# Mutating a minibinder against a bacterial antibiotic biosynthesis monooxygenase

The target was a bacterial antibiotic biosynthesis monooxygenase.

Target sequence: MTVLVTAEVQGQTRQGYEGMFSALSDGLKQAPGFVLHTAHPIEGGWRIIEVWQSKAEADQFFAKQVAPHLPPGIHPKRSIQELHSLLRS

Starting binder sequence: NKKVNKKKTIKDIKKMRKARQERIKKVKKILADDEDAKNFLDLVADGIYDYLIKVVLTDKELTEESAKAKIKHAEEVIQWTIEDALEEKENQ

Predicted structure:
């Protein structure tokens, strides 16, 4: 089931986000089930919004590729919601 | 600037992994039949320890001090992953 993954990352900076994006973007584009990645600043940090074809695929990428490389003190607060519909261009 | 003792550090990481696996068993009893939560916890823990061993074996700039910092950080990631899982279970 297609999912929306939202992560709020308190304490993350623009430079911190851009560093992680640069390090992870190629792996993300090739990851099984990846659909899209967006991000924007919020009060005190950053918000990541992604769409994946399944929760399992999103969780596997996070556990294998994201979690080991998180900066010290950075604890993303993730939520995952099933999407009823997805329409792409 | 002390060089890391690779064999000793890997032995220490494997010992920590074994101790953490016993703690994770206890957490999984609390998580009960939430297979997604149990699987995610395993994925994060396994990924963290595999990463640490890879860093010790391949990072030529690794010092004893930076290895200790990476190990401490890895344990913190596993700890908050456990806390998130338990918090979500309590809210069910």

Nothing was measured in a laboratory: every structure and outcome was a computational prediction.

## Helix 3, from target P68 to K77

Design 1, M16R+A74L, was predicted to improve binding greatly over the start. Position 16, in binder helix 1, made no stable target contact as either residue. In helix 3, A74 had also lacked a partner, whereas the longer leucine reached the nonpolar ring of target P68. That packing may have helped, but neither mutation was tested alone. Both were carried forward in the running best.

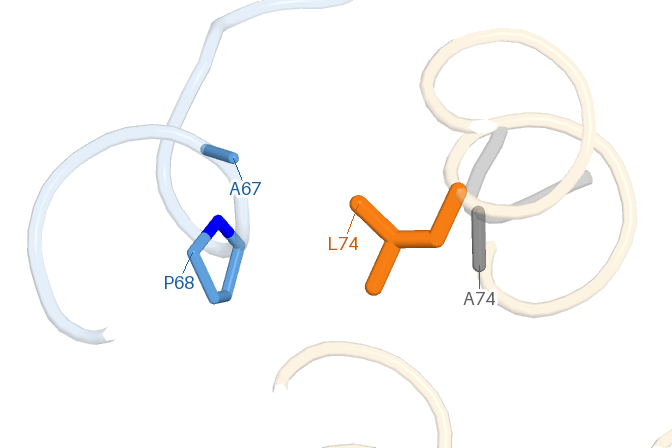
A74L beside target A67 and P68, with the old side chain in gray, the new one in orange and target residues in blue. Here and below, any dashes link polar atoms that lie close in one sampled model; the text follows the consensus of the predictions, so the two can differ.

With D84I, in design 2, the modelled interaction became far weaker. Binder D84 had formed a hydrogen bond with target H75 and a salt bridge with target K77. Isoleucine, whose side chain can make neither, found no lasting contact, so the loss of these polar links probably explained the result. D84 was retained.

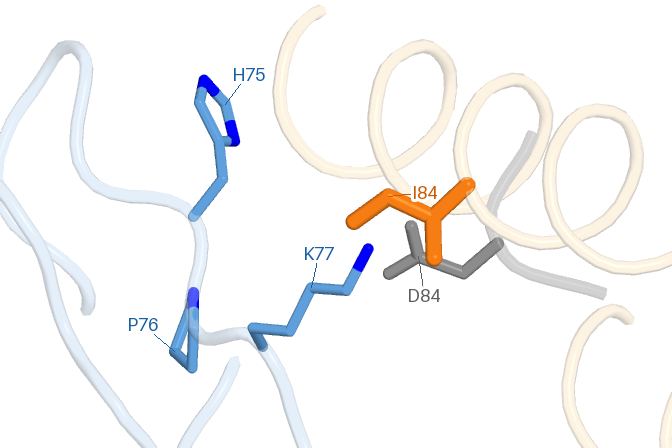
D84I with target H75, P76 and K77.

## Helix 2 near target A63

Design 3 introduced G47S, which strengthened the modelled interaction. Binder G47 had only grazed target A63 and P68, while serine formed a hydrogen bond to the backbone of A63. The small hydroxyl group seemed to suit this close approach between helices, even though binder I48 loosened from target P68. G47S joined M16R+A74L in the running best.

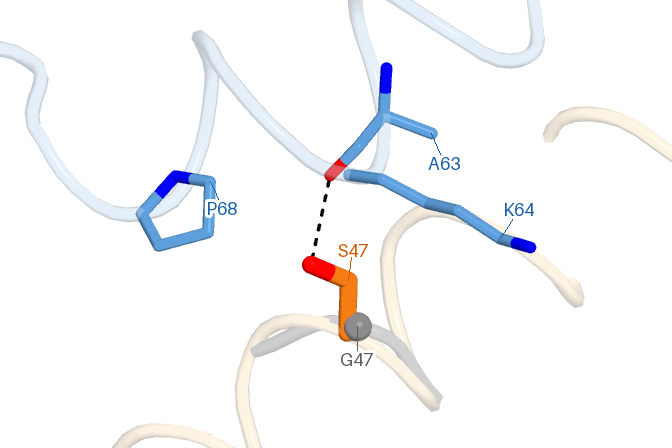
G47S with target A63, K64 and P68.

## Helices 2 and 3 along target P68 to K77

Y51L+D84E, design 4, was predicted to impair binding and was set aside. In binder helix 2, leucine lay against target P68 and H69 as Y51 had. Glutamate preserved the charge of D84 but lost the hydrogen bond to target H75 and scarcely reached target K77, whose salt bridge with binder E87 also disappeared. The longer acid may have fitted poorly, although a cost from Y51L could not be excluded.

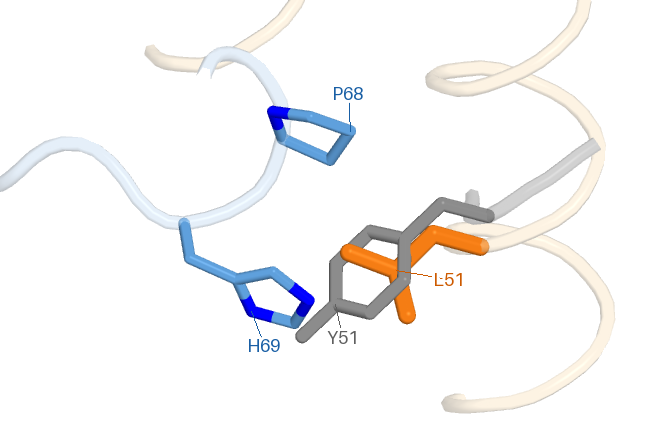
Y51L with target P68 and H69.

Design 5 combined L74W+W80Y, and the modelled interaction weakened sharply. In the running best, L74 rested on target P68, and W80 spanned target F62, L70, H75 and P76. The variant could not be placed reliably on the target, so its contacts offered no explanation. Neither mutation was kept.

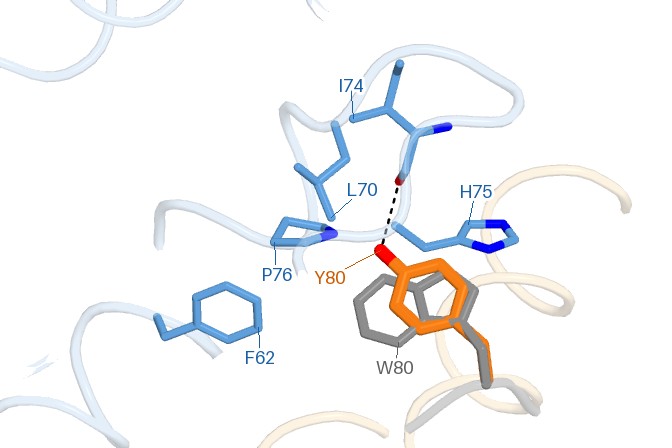
W80Y with target F62, L70, I74, H75 and P76.

In design 6, H73V weakened predicted binding. H73, in binder helix 3, had touched target P72 and formed a hydrogen bond to the backbone of target L70. Valine preserved the proline contact but had no polar side chain for the bond, a likely cost that renewed packing of binder I48 on target P68 did not offset. H73 stayed.

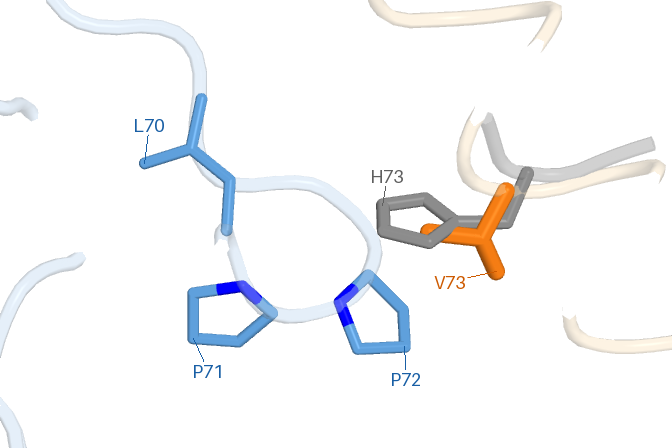
H73V with target L70, P71 and P72.

## Helix 2 along target Q60 to H69

Design 7 carried L43V and was predicted to impair binding. Binder L43 had only brushed target Q60, A63 and K64. Valine settled against A63 and K64, while binder F40 and I48 gained packing on target A63 and P68, respectively. These added contacts did not explain the decline, and the running best kept L43.

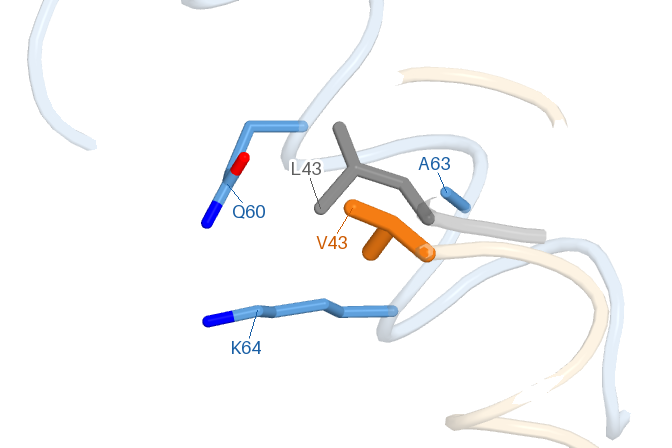
L43V with target Q60, A63 and K64.

The modelled interaction grew weaker with I48V+Y51I in design 8. The shorter valine lost the faint contact of I48 with target P68. Isoleucine at 51 kept tyrosine's contact with P68 but lost target H69, while binder F40 gained target A63. Reduced coverage of P68 and H69 was a possible cause, though the two mutations could not be separated. Both were dropped.

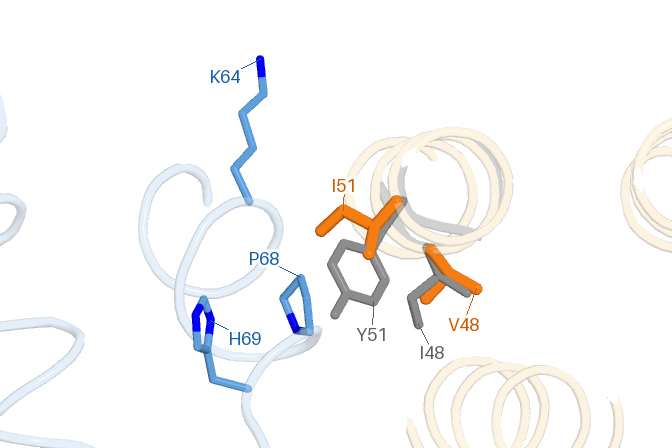
I48V+Y51I with target K64, P68 and H69.

Design 9, Y51M, left predicted binding about the same. Methionine covered target P68 and H69 as tyrosine had, and binder I48 regained its packing on P68. A flexible nonpolar chain apparently could stand in for the aromatic ring, but the running best remained unchanged.

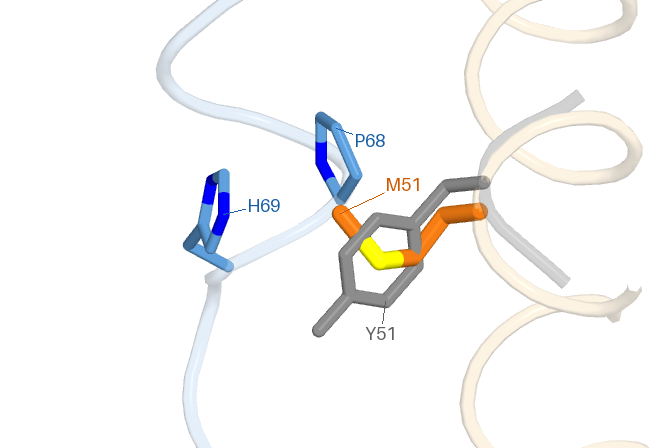
Y51M with target P68 and H69.

## Helices 2 and 3 across target F62 to R78

S47Q+V77L, in design 10, was predicted to impair binding severely and was discarded. Glutamine lay against target A63 and K64 but lacked serine's hydrogen bond to the A63 backbone. In helix 3, leucine pressed on target A67 and L70, which V77 had only skimmed. Binder L43 gained packing on target D59 and A63, and binder I48 on target A67, while binder Y51 lost target H69. The two larger side chains may have shifted the binder into a poorer fit.

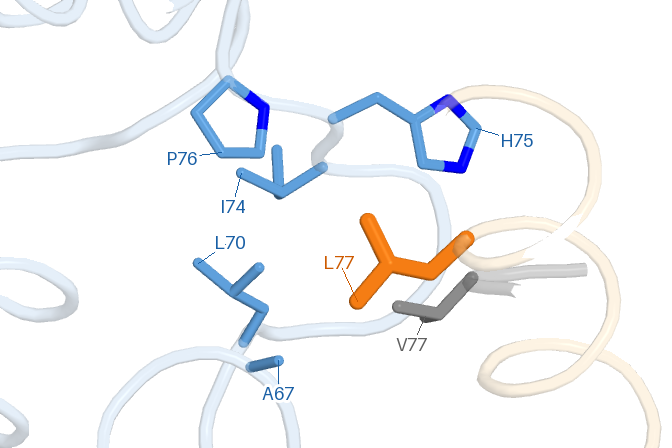
V77L with target A67, L70, I74, H75 and P76.

Design 11 paired Y51H+W80Y, and the modelled interaction was essentially unchanged. Histidine maintained the contacts of Y51 with target P68 and H69. Tyrosine at 80 kept target H75 but gave up F62, L70 and P76, a loss the outcome did not reflect. This tolerance suggested that L74W, alone or in combination, had been the difficulty in design 5. Neither mutation was adopted.

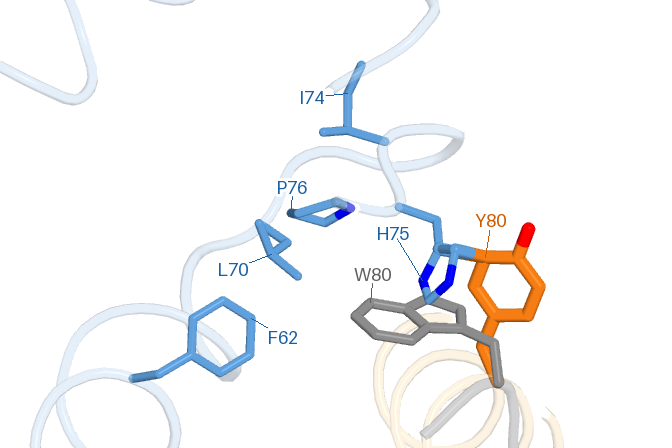
W80Y with target F62, L70, I74, H75 and P76.

Predicted binding weakened when design 12 introduced W80Q. Of tryptophan's target partners, glutamine retained only H75, just as tyrosine had, so the contacts did not distinguish the two replacements. An aromatic ring may cover this largely nonpolar patch better than a flexible amide. W80 remained in place.

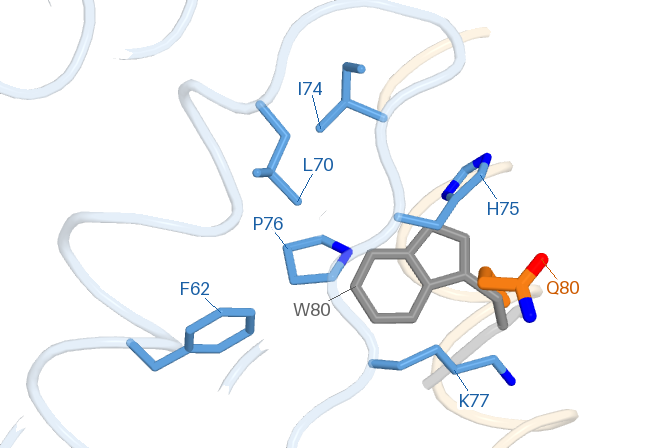
W80Q with target F62, L70, I74, H75, P76 and K77.

Design 13, Y51W+D84H, made the modelled interaction much weaker and was not kept. Tryptophan at 51 touched target P68 but no longer H69. Histidine at 84 exchanged the links to target H75 and K77 for a hydrogen bond to the backbone of target R78, and binder E87 lost its salt bridge to K77. Disrupted charge pairing was a plausible cause, as in designs 2 and 4, though Y51W may have contributed.

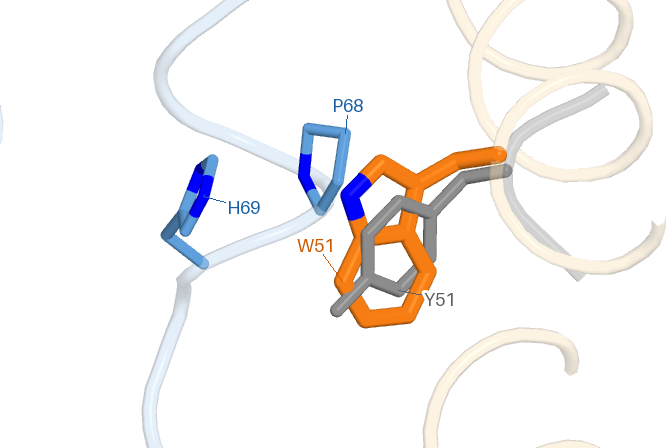
Y51W with target P68 and H69.

## The patches around target P68 and D59

With Y51H+L74G, design 14, predicted binding held about level. Histidine kept target P68 but lost H69, and glycine removed the contact of L74 with P68. Binder I48 gained packing on target A67 and P68, perhaps compensating. Leucine at 74 therefore seemed dispensable here, a caution against crediting its contact with the gain in design 1. The running best stood.

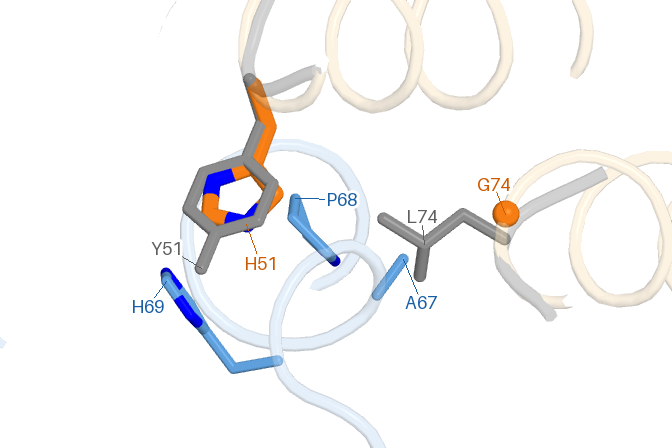
Y51H+L74G with target A67, P68 and H69.

Design 15 contained F40P+L74M and was predicted to impair binding. Methionine preserved leucine's contact with target P68. In helix 2, F40 had rested against target D59 and F62, whereas proline only grazed target K55 and D59. Binder D36 gained a backbone hydrogen bond with K55, binder L43 and I48 met target D59 and A67, respectively, and binder Y51 lost target H69. Proline removed aromatic packing and tends to distort helices, making it the likelier cause, but it was not tested alone. Both mutations were left behind.

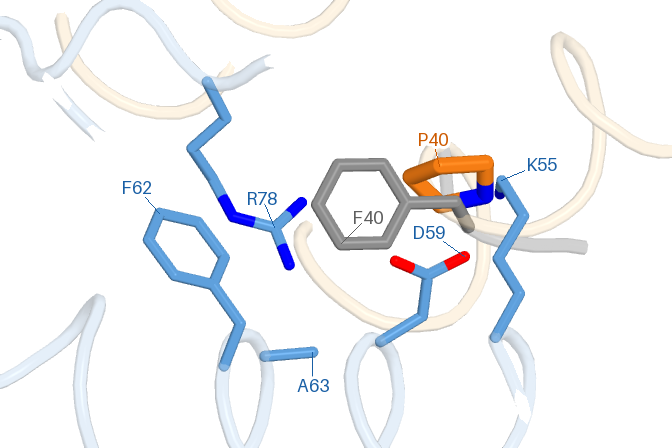
F40P with target K55, D59, F62, A63 and R78.

Y51H alone, in design 16, made little difference to the modelled interaction. The smaller ring lay against target P68 and H69 as tyrosine had, suggesting that tyrosine's hydroxyl was unnecessary. The running best kept Y51.

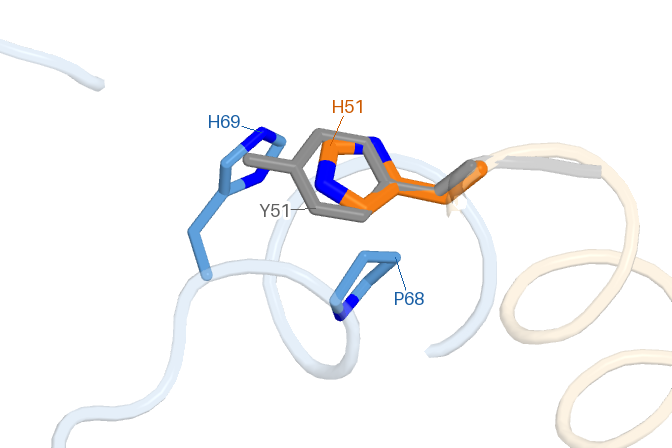
Y51H with target P68 and H69.

## The whole interface

The best design overall was design 3, carrying M16R+G47S+A74L. It was predicted to bind far better than the start, with a confidently modelled interface.

Final binder sequence: NKKVNKKKTIKDIKKRRKARQERIKKVKKILADDEDAKNFLDLVADSIYDYLIKVVLTDKELTEESAKAKIKHLEEVIQWTIEDALEEKENQ

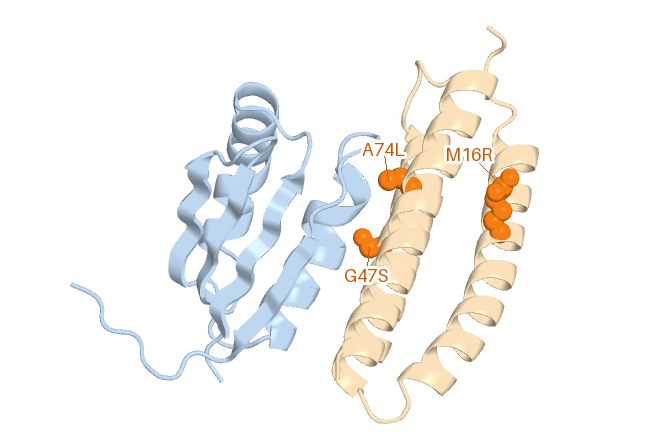
The final complex, with the target in pale blue, the binder in pale orange and the side chains that differ from the start as orange spheres.

The predictions favored a binder that surrounded nonpolar packing with precisely placed polar groups. On binder helix 3, this meant aspartate at 84 for target H75 and K77, with E87 also pairing with K77, and histidine at 73 for the backbone of target L70. Binder position 80 favored an aromatic side chain, with tryptophan covering the most target residues. On binder helix 2, a small serine at 47 suited the backbone of target A63, and leucine was preferred to valine at 43. Binder F40 covered target D59 and F62, while binder D36 and V44, never varied, met target K55 and A63.

The binder positions facing target P68 were more forgiving: 51 accepted tyrosine, methionine or histidine, and 74 accepted leucine or, alongside Y51H, glycine. The predictions disfavored replacing D84, removing the hydrogen bond at 73 or putting glutamine at 80. Less certainly, because the evidence came from paired mutations, they also argued against proline at 40, tryptophan at 74, I48V+Y51I, and enlarging 47 and 77 together.